The target is an NlpC/P60 domain-containing protein from Bacteroidota. The site of interest is a patch of strands and loops where charged side chains mingle with exposed hydrophobic ones.

Target sequence: MDCSGFTQQVARLVGIVLPRDASQQIEKGTEIGFLAEAKVSDLAFFDNEEGRITHTGVLLGNDKIIHSSGKVRIDRIDQQGIFNQELQKYTHRLRVLKNIVG

The binder is an antibody Fv, numbered sequentially along each chain, and it starts as: VH: QVELVQSGAEVKKPGESLKISCKGSGYDFEVSYMGWVRQAPGKGLEWMGEILAEISLTEYSPSFQGQVTISADKSISTAYLQWSSLKASDTAMYYCAKVDSFSWAIFYWGQGTLVTVSS VL: DIALTQPASVSGSPGQSITISCTGTSSNIGGGNYVSWYQQHPGKAPKLMIYEDSERPSGVSNRFSGSKSGNTASLTISGLQAEDEADYYCSSGDSSGIIIVFGGGTKLTVL

Predicted structure:
Amino acid sequence: MDCSGFTQQVARLVGIVLPRDASQQIEKGTEIGFLAEAKVSDLAFFDNEEGRITHTGVLLGNDKIIHSSGKVRIDRIDQQGIFNQELQKYTHRLRVLKNIVG
Amino acid sequence: QVELVQSGAEVKKPGESLKISCKGSGYDFEVSYMGWVRQAPGKGLEWMGEILAEISLTEYSPSFQGQVTISADKSISTAYLQWSSLKASDTAMYYCAKVDSFSWAIFYWGQGTLVTVSS
Amino acid sequence: DIALTQPASVSGSPGQSITISCTGTSSNIGGGNYVSWYQQHPGKAPKLMIYEDSERPSGVSNRFSGSKSGNTASLTISGLQAEDEADYYCSSGDSSGIIIVFGGGTKLTVL
């Protein structure tokens, strides 16, 4: 299951209908300025070098995100993006945070 | 310092149940995949499956689907491998493995639990 | 689901270089899935030597190097030492990208 399909399924569990594609999902909800203000179930969207939204995930709190990239993962997230602590590198660049559970 | 500490060796008879454990420390246990690897005496490594404890998501290698149960108790940072009915062919060394979900590499291994199943 | 293919054994003399191959398919290694290599001495747990095809974990000698081309990954050990005598396993994600698959293992003998 890809990342946007995974996020769509998680959102459905809380009664929110999201579009299938990540680039359309970003149009939903209310923007959150800082990760410290985000809540469990808020969404994070990630872009490529061209600024196109290519990835999405669901915040778990405590600086963690659950997302699907070939496989479901729970990774750390900060204002720069998803950080892999074992490998000591960022794997996805954070573009915007959204609250979809209103 | 990441440490994976497994339960002690087991000697069992065919048909008995068994649950072995692996306690992880020094990292955020529930957000890391914990896997299990079998090594029969004199044989190679075989991937059995893994669990992501935070959401109890399990994935099994096809050869082990339905043969074992992988579970975890995140409140005590412990993963489990369980058989309902052991067979002589289950005799092996069993390792727990902390898997990095991005690289698929196993950076840390438990010390192993030897399971001997004989009549 | 298909095990990765490794030679059953390789040997070399102290100071020499040797290469251990690990061959998969276009659906796993050839499809870009990462390859890892593990060293296992008798009676001990495996130890990660190479990840992401060619990266070395902290504490692993630069005598160990990894590479990948097509469907085949290779572990090269230069400057062989007696302590390198061990079993070596490669691993990669399977064709689904969900399951880890190991090679059959290679016994390295240092003569």

Every structure and binding effect here is computed rather than measured.

At the start, the heavy-chain loops cover target Val72, Ile74 and Leu87 and form salt bridges with target Lys64, Lys71 and Glu86. Each round edits the parent, the best design so far, and is judged against it.

What does heavy-chain F107P do in CDR-H3?

Prediction: The edit is predicted to be harmless, and the parent stays. Phe107 rests against target Glu86 and Leu87, while proline makes no lasting contact. Although contacts elsewhere also change, the aromatic ring appears dispensable.

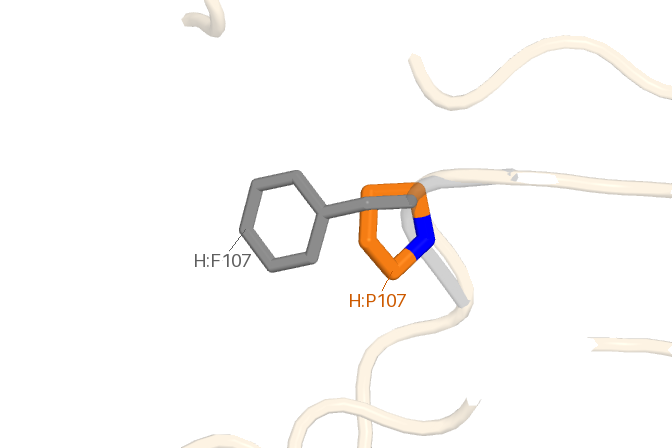
Heavy-chain F107P, with the old binder overlaid on the new pose, old side chain gray and new orange; target residues, blue in other close-ups, are too distant to appear. Only one of the repeated predictions is pictured each time, with dashes for its possible hydrogen bonds; the text counts only contacts that most of the models share.

How does heavy-chain F107L fare?

Prediction: Predicted affinity holds level, so the parent is kept. The smaller leucine still meets target Glu86, but it loses target Leu87, as do heavy-chain Phe102 and Ser103. A new hydrogen bond from heavy-chain Ser32 to Glu86 may compensate.

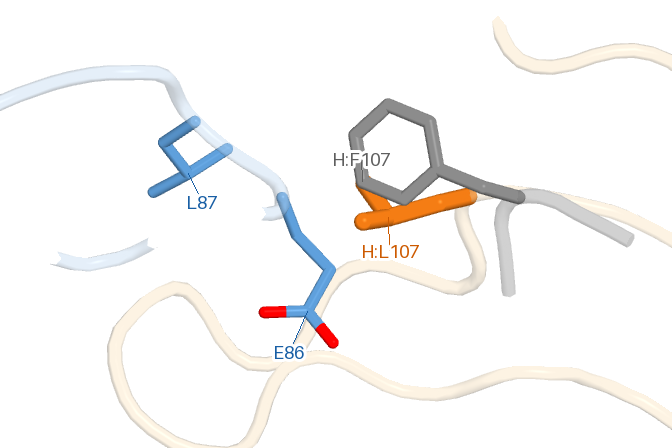
Heavy-chain F107L beside target Glu86 and Leu87.

What happens with heavy-chain D100G, also in CDR-H3?

Prediction: Predicted affinity hardly moves, and the parent stands. Glycine gives up the aspartate's hydrogen bond to target Asn84 and most of its contact with target Glu86. The pose shifts and heavy-chain Ser101 hydrogen-bonds to Glu86, perhaps offsetting the loss.

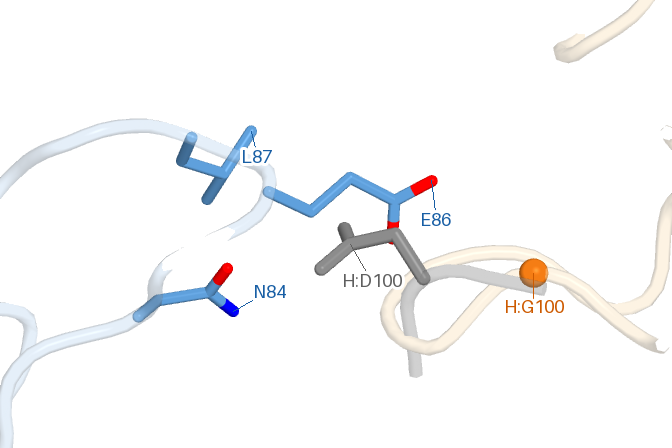
Heavy-chain D100G with target Asn84, Glu86 and Leu87.

What about heavy-chain D28I/D100S/S101P?

Prediction: Predicted affinity falls sharply, and the set is dropped. In the parent, Asp28 in CDR-H1 pairs with target Lys64, Asp100 hydrogen-bonds to target Asn84, and Ser101 grazes target Arg73. The variant has no reliable pose. Lost charge or a proline-stiffened CDR-H3 could be responsible, but the edits cannot be separated.

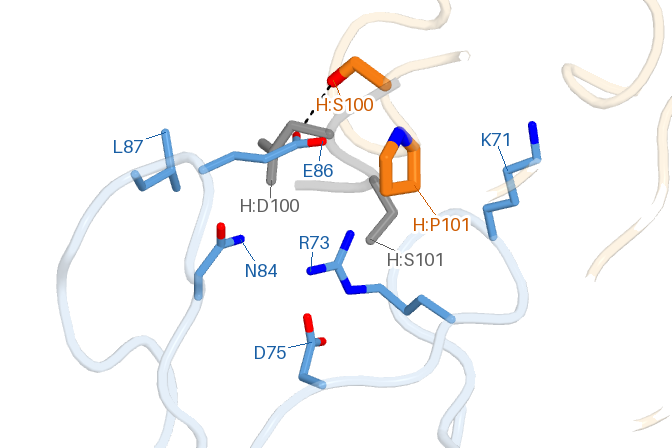
Heavy-chain D100S/S101P near target Lys71, Arg73, Asn84 and Glu86.

How does heavy-chain D28E/D100E/F107L compare?

Prediction: Predicted affinity rises, and this becomes the parent. Glu28 keeps the salt bridge to target Lys64, and Leu107 lies against target Glu86. Glu100 retains the hydrogen bond to target Asn84, touches target Leu87 and adds a salt bridge to target Arg73, despite sitting near the like-charged Glu86. Glutamate's extra reach plausibly helps, though no single edit can take the credit.

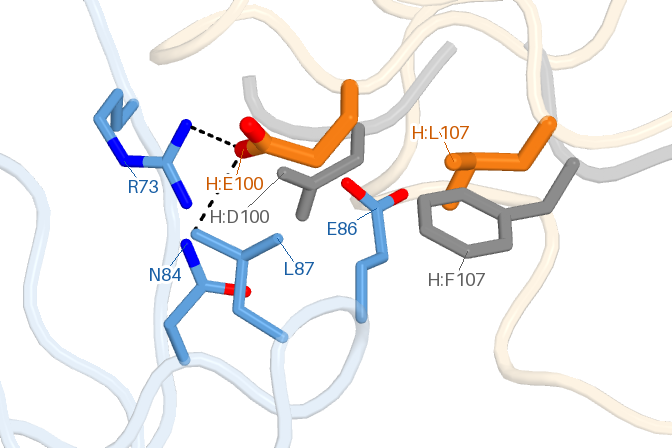
Heavy-chain D100E/F107L with target Arg73, Asn84, Glu86 and Leu87.

What does heavy-chain V31Q do in CDR-H1?

Prediction: It is predicted to be very harmful, so valine stays. Val31 nestles against target Lys64 and Ile74, whereas the glutamine variant cannot be placed with confidence. The longer amide side chain may fit poorly, but the contacts do not establish a cause.

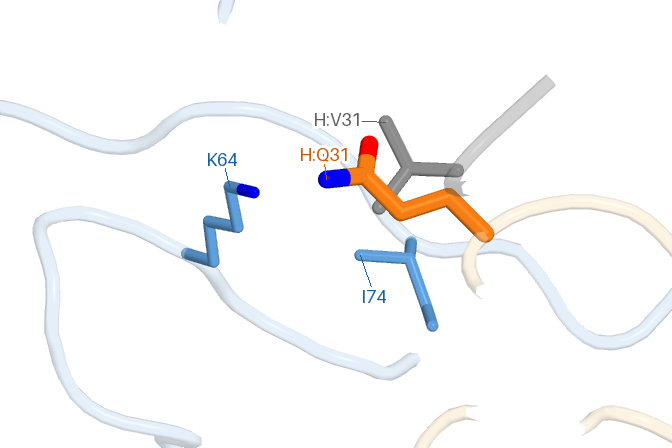
Heavy-chain V31Q beside target Lys64 and Ile74.

And heavy-chain Y33V, in the same loop?

Prediction: Predicted affinity falls steeply, and the parent is retained. Tyr33 lies against target Lys71 and hydrogen-bonds to the backbone of target Val72. Valine has neither the ring nor the hydroxyl, which may be why no dependable pose emerges.

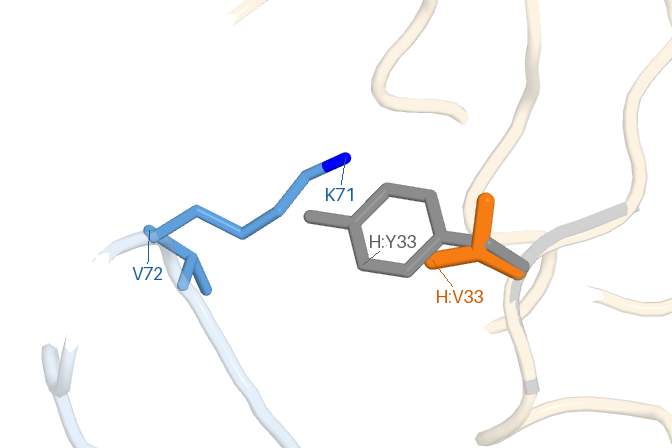
Heavy-chain Y33V, overlaid on the parent's pose, with target Lys71 and Val72.

What follows from heavy-chain S32T/E50Y/K98N?

Prediction: The combination is predicted to be strongly harmful and is set aside. In the parent, Ser32 hydrogen-bonds to target Glu86, Lys98 in CDR-H3 pairs with that same acid, and Glu50 in CDR-H2 pairs with target Lys71. The variant's pose is uncertain. Removing complementary charges is a plausible cause, though each edit's share is unknown.

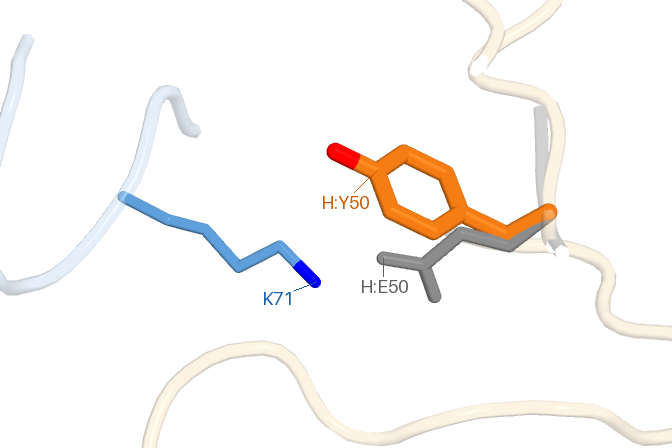
Heavy-chain E50Y, overlaid on the parent's pose, with target Lys71.

How does heavy-chain W104Q fare in CDR-H3?

Prediction: This edit is predicted to be helpful and joins the parent. Tryptophan presses against target Lys71, while glutamine hydrogen-bonds to it. A polar partner may suit this lysine better than a bulky ring does.

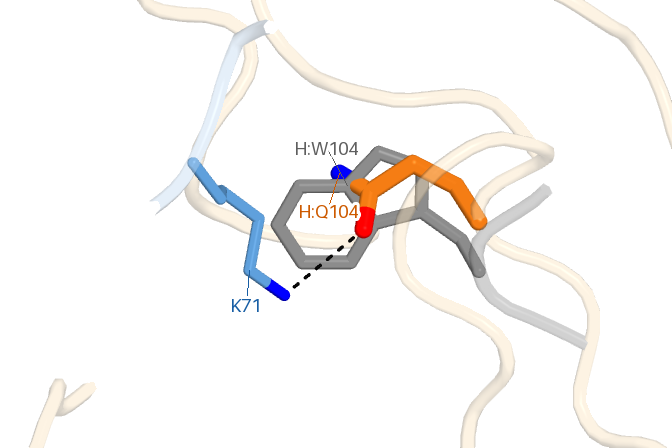
Heavy-chain W104Q beside target Lys71.

What happens with heavy-chain Y33W/V99N/S103Y?

Prediction: Predicted affinity falls a long way, and none of these edits is kept. Trp33 preserves the contact with target Lys71 and the backbone hydrogen bond to target Val72, but loses the packing against Val72. Asn99, like the valine before it, only skims the target, while Tyr103 gains contact with target Leu87.

New backbone hydrogen bonds form elsewhere, yet heavy-chain Ser32 and Lys98 lose their bonds to target Glu86, and heavy-chain Glu100 loses its bridge to target Arg73. Together, the edits seem to disturb this polar network.

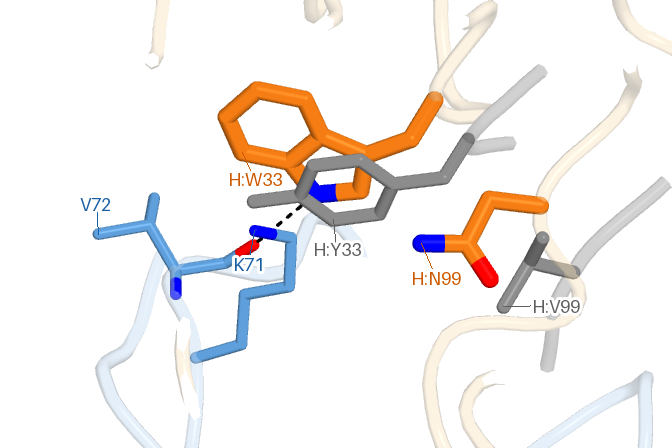
Heavy-chain Y33W/V99N with target Lys71 and Val72.

What does heavy-chain S101D do in CDR-H3?

Prediction: Predicted affinity falls, so serine remains. Ser101 hydrogen-bonds to target Arg73, and aspartate forms salt bridges with both Arg73 and target Lys71. However, heavy-chain Glu100 loses its bridge to Arg73, and the bonds from heavy-chain Ser32 and Lys98 to target Glu86 disappear. The added acid may compete with its neighbor and cost more than it brings.

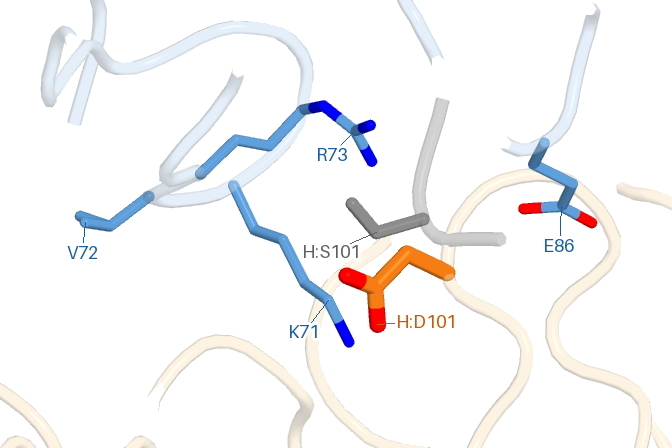
Heavy-chain S101D among target Lys71, Val72, Arg73 and Glu86.

How does heavy-chain V31I compare?

Prediction: It is predicted to be harmless, leaving the parent as it is. Both side chains lean on target Ile74, and isoleucine's extra carbon finds no new partner.

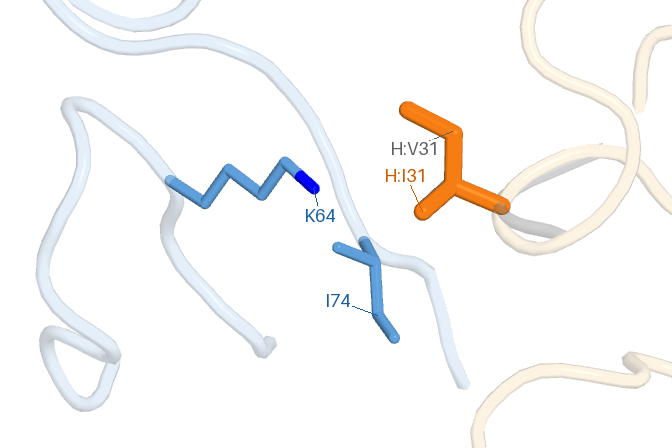
Heavy-chain V31I beside target Lys64 and Ile74.

What about heavy-chain E28Y in CDR-H1?

Prediction: The edit is predicted to be harmful and is not carried forward. In this parent, Glu28 forms a salt bridge with target Arg76, whereas tyrosine merely brushes target Gln85. Losing the charge pair is the likely cost.

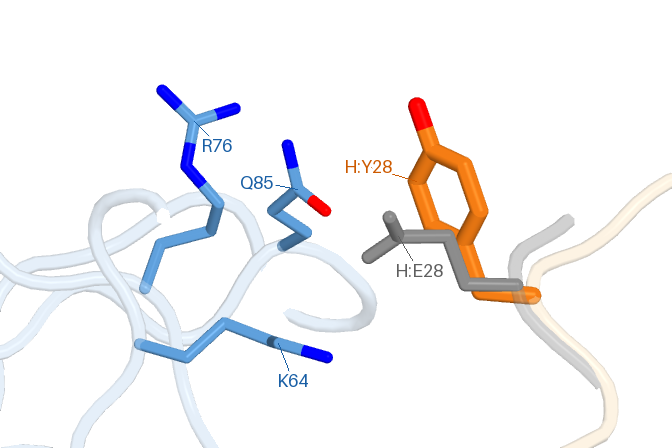
Heavy-chain E28Y with target Lys64, Arg76 and Gln85.

What follows from heavy-chain V31D?

Prediction: Predicted affinity is about the same, and valine is kept. Aspartate maintains the contact with target Ile74 and adds a salt bridge to target Lys64. The cost of stripping water from the acid may cancel that gain. Polarity alone, then, does not explain the glutamine result.

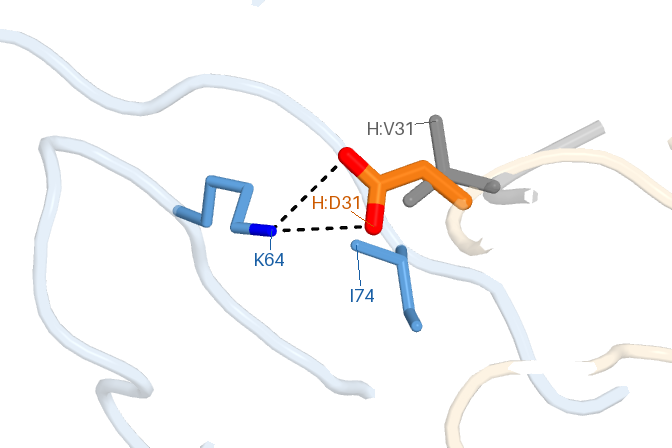
Heavy-chain V31D beside target Lys64 and Ile74.

What happens with heavy-chain S103I in CDR-H3?

Prediction: Predicted affinity rises, giving a new parent. Serine scarcely reaches target Leu87, while isoleucine settles against it, a hydrophobic match that probably helps. Elsewhere, heavy-chain Phe102 regains target Thr91, and target Lys71 picks up a salt bridge from heavy-chain Glu59 and contact with light-chain Ile99. Heavy-chain Glu100 no longer crowds the like-charged target Glu86, although heavy-chain Ser32 loses its hydrogen bond there.

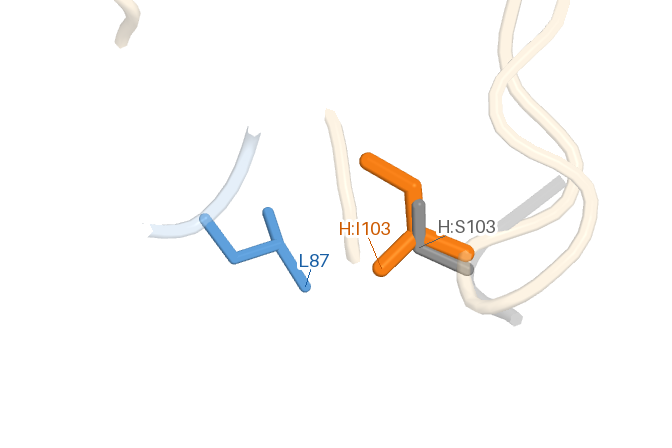
Heavy-chain S103I beside target Leu87.

How does heavy-chain V31L fare?

Prediction: Predicted affinity is essentially unchanged, and the parent stays. Leucine touches target Ile74 just as valine does. A salt bridge appears between heavy-chain Glu54 and target Lys64, with no evident benefit.

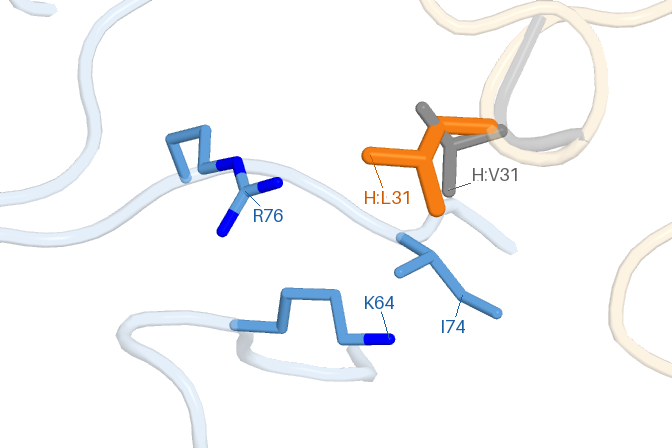
Heavy-chain V31L with target Lys64, Ile74 and Arg76.

The best design of the series carries heavy-chain D28E/D100E/S103I/W104Q/F107L. Its predicted affinity is far above that of the start, and its interface is modelled with moderate confidence.

Final sequence: VH: QVELVQSGAEVKKPGESLKISCKGSGYEFEVSYMGWVRQAPGKGLEWMGEILAEISLTEYSPSFQGQVTISADKSISTAYLQWSSLKASDTAMYYCAKVESFIQAILYWGQGTLVTVSS VL: DIALTQPASVSGSPGQSITISCTGTSSNIGGGNYVSWYQQHPGKAPKLMIYEDSERPSGVSNRFSGSKSGNTASLTISGLQAEDEADYYCSSGDSSGIIIVFGGGTKLTVL

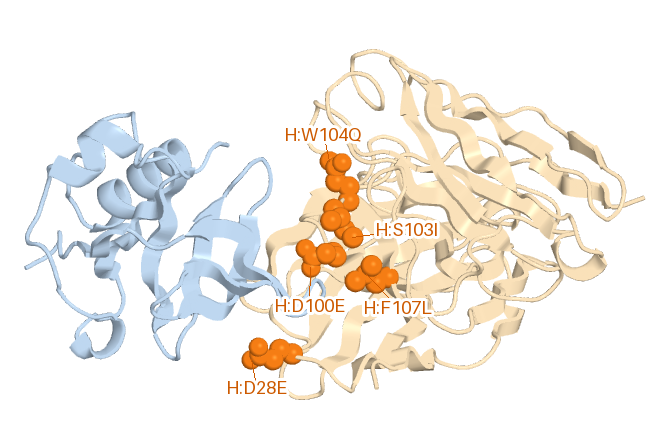
The whole final complex, with the target pale blue, the binder pale orange and the side chains that differ from the start as orange spheres.

Against this target, the predictions favor well-placed complementary charges. On the heavy chain, that means Glu28 facing target Lys64 and Arg76, Glu50 and Glu59 facing target Lys71, Glu100 reaching target Arg73 and Asn84, and Lys98 paired with target Glu86.

Around those charges, they favor close packing: heavy-chain Tyr33 against target Lys71 and Val72, heavy-chain Leu52 and Leu57 on target Ile74 and Val72, and heavy-chain Phe102 and Ile103 over target Leu87. Glutamine is preferred to tryptophan at heavy-chain position 104, though its hydrogen bond is not among the final model's contacts. Heavy-chain position 107 is permissive, and position 31 accepts valine, isoleucine, leucine or aspartate.

On the heavy chain, the predictions argue against glutamine at 31, shrinking Tyr33 to valine, replacing the paired charges with neutral side chains, and adding an acid at 101, where new salt bridges come at the expense of existing ones.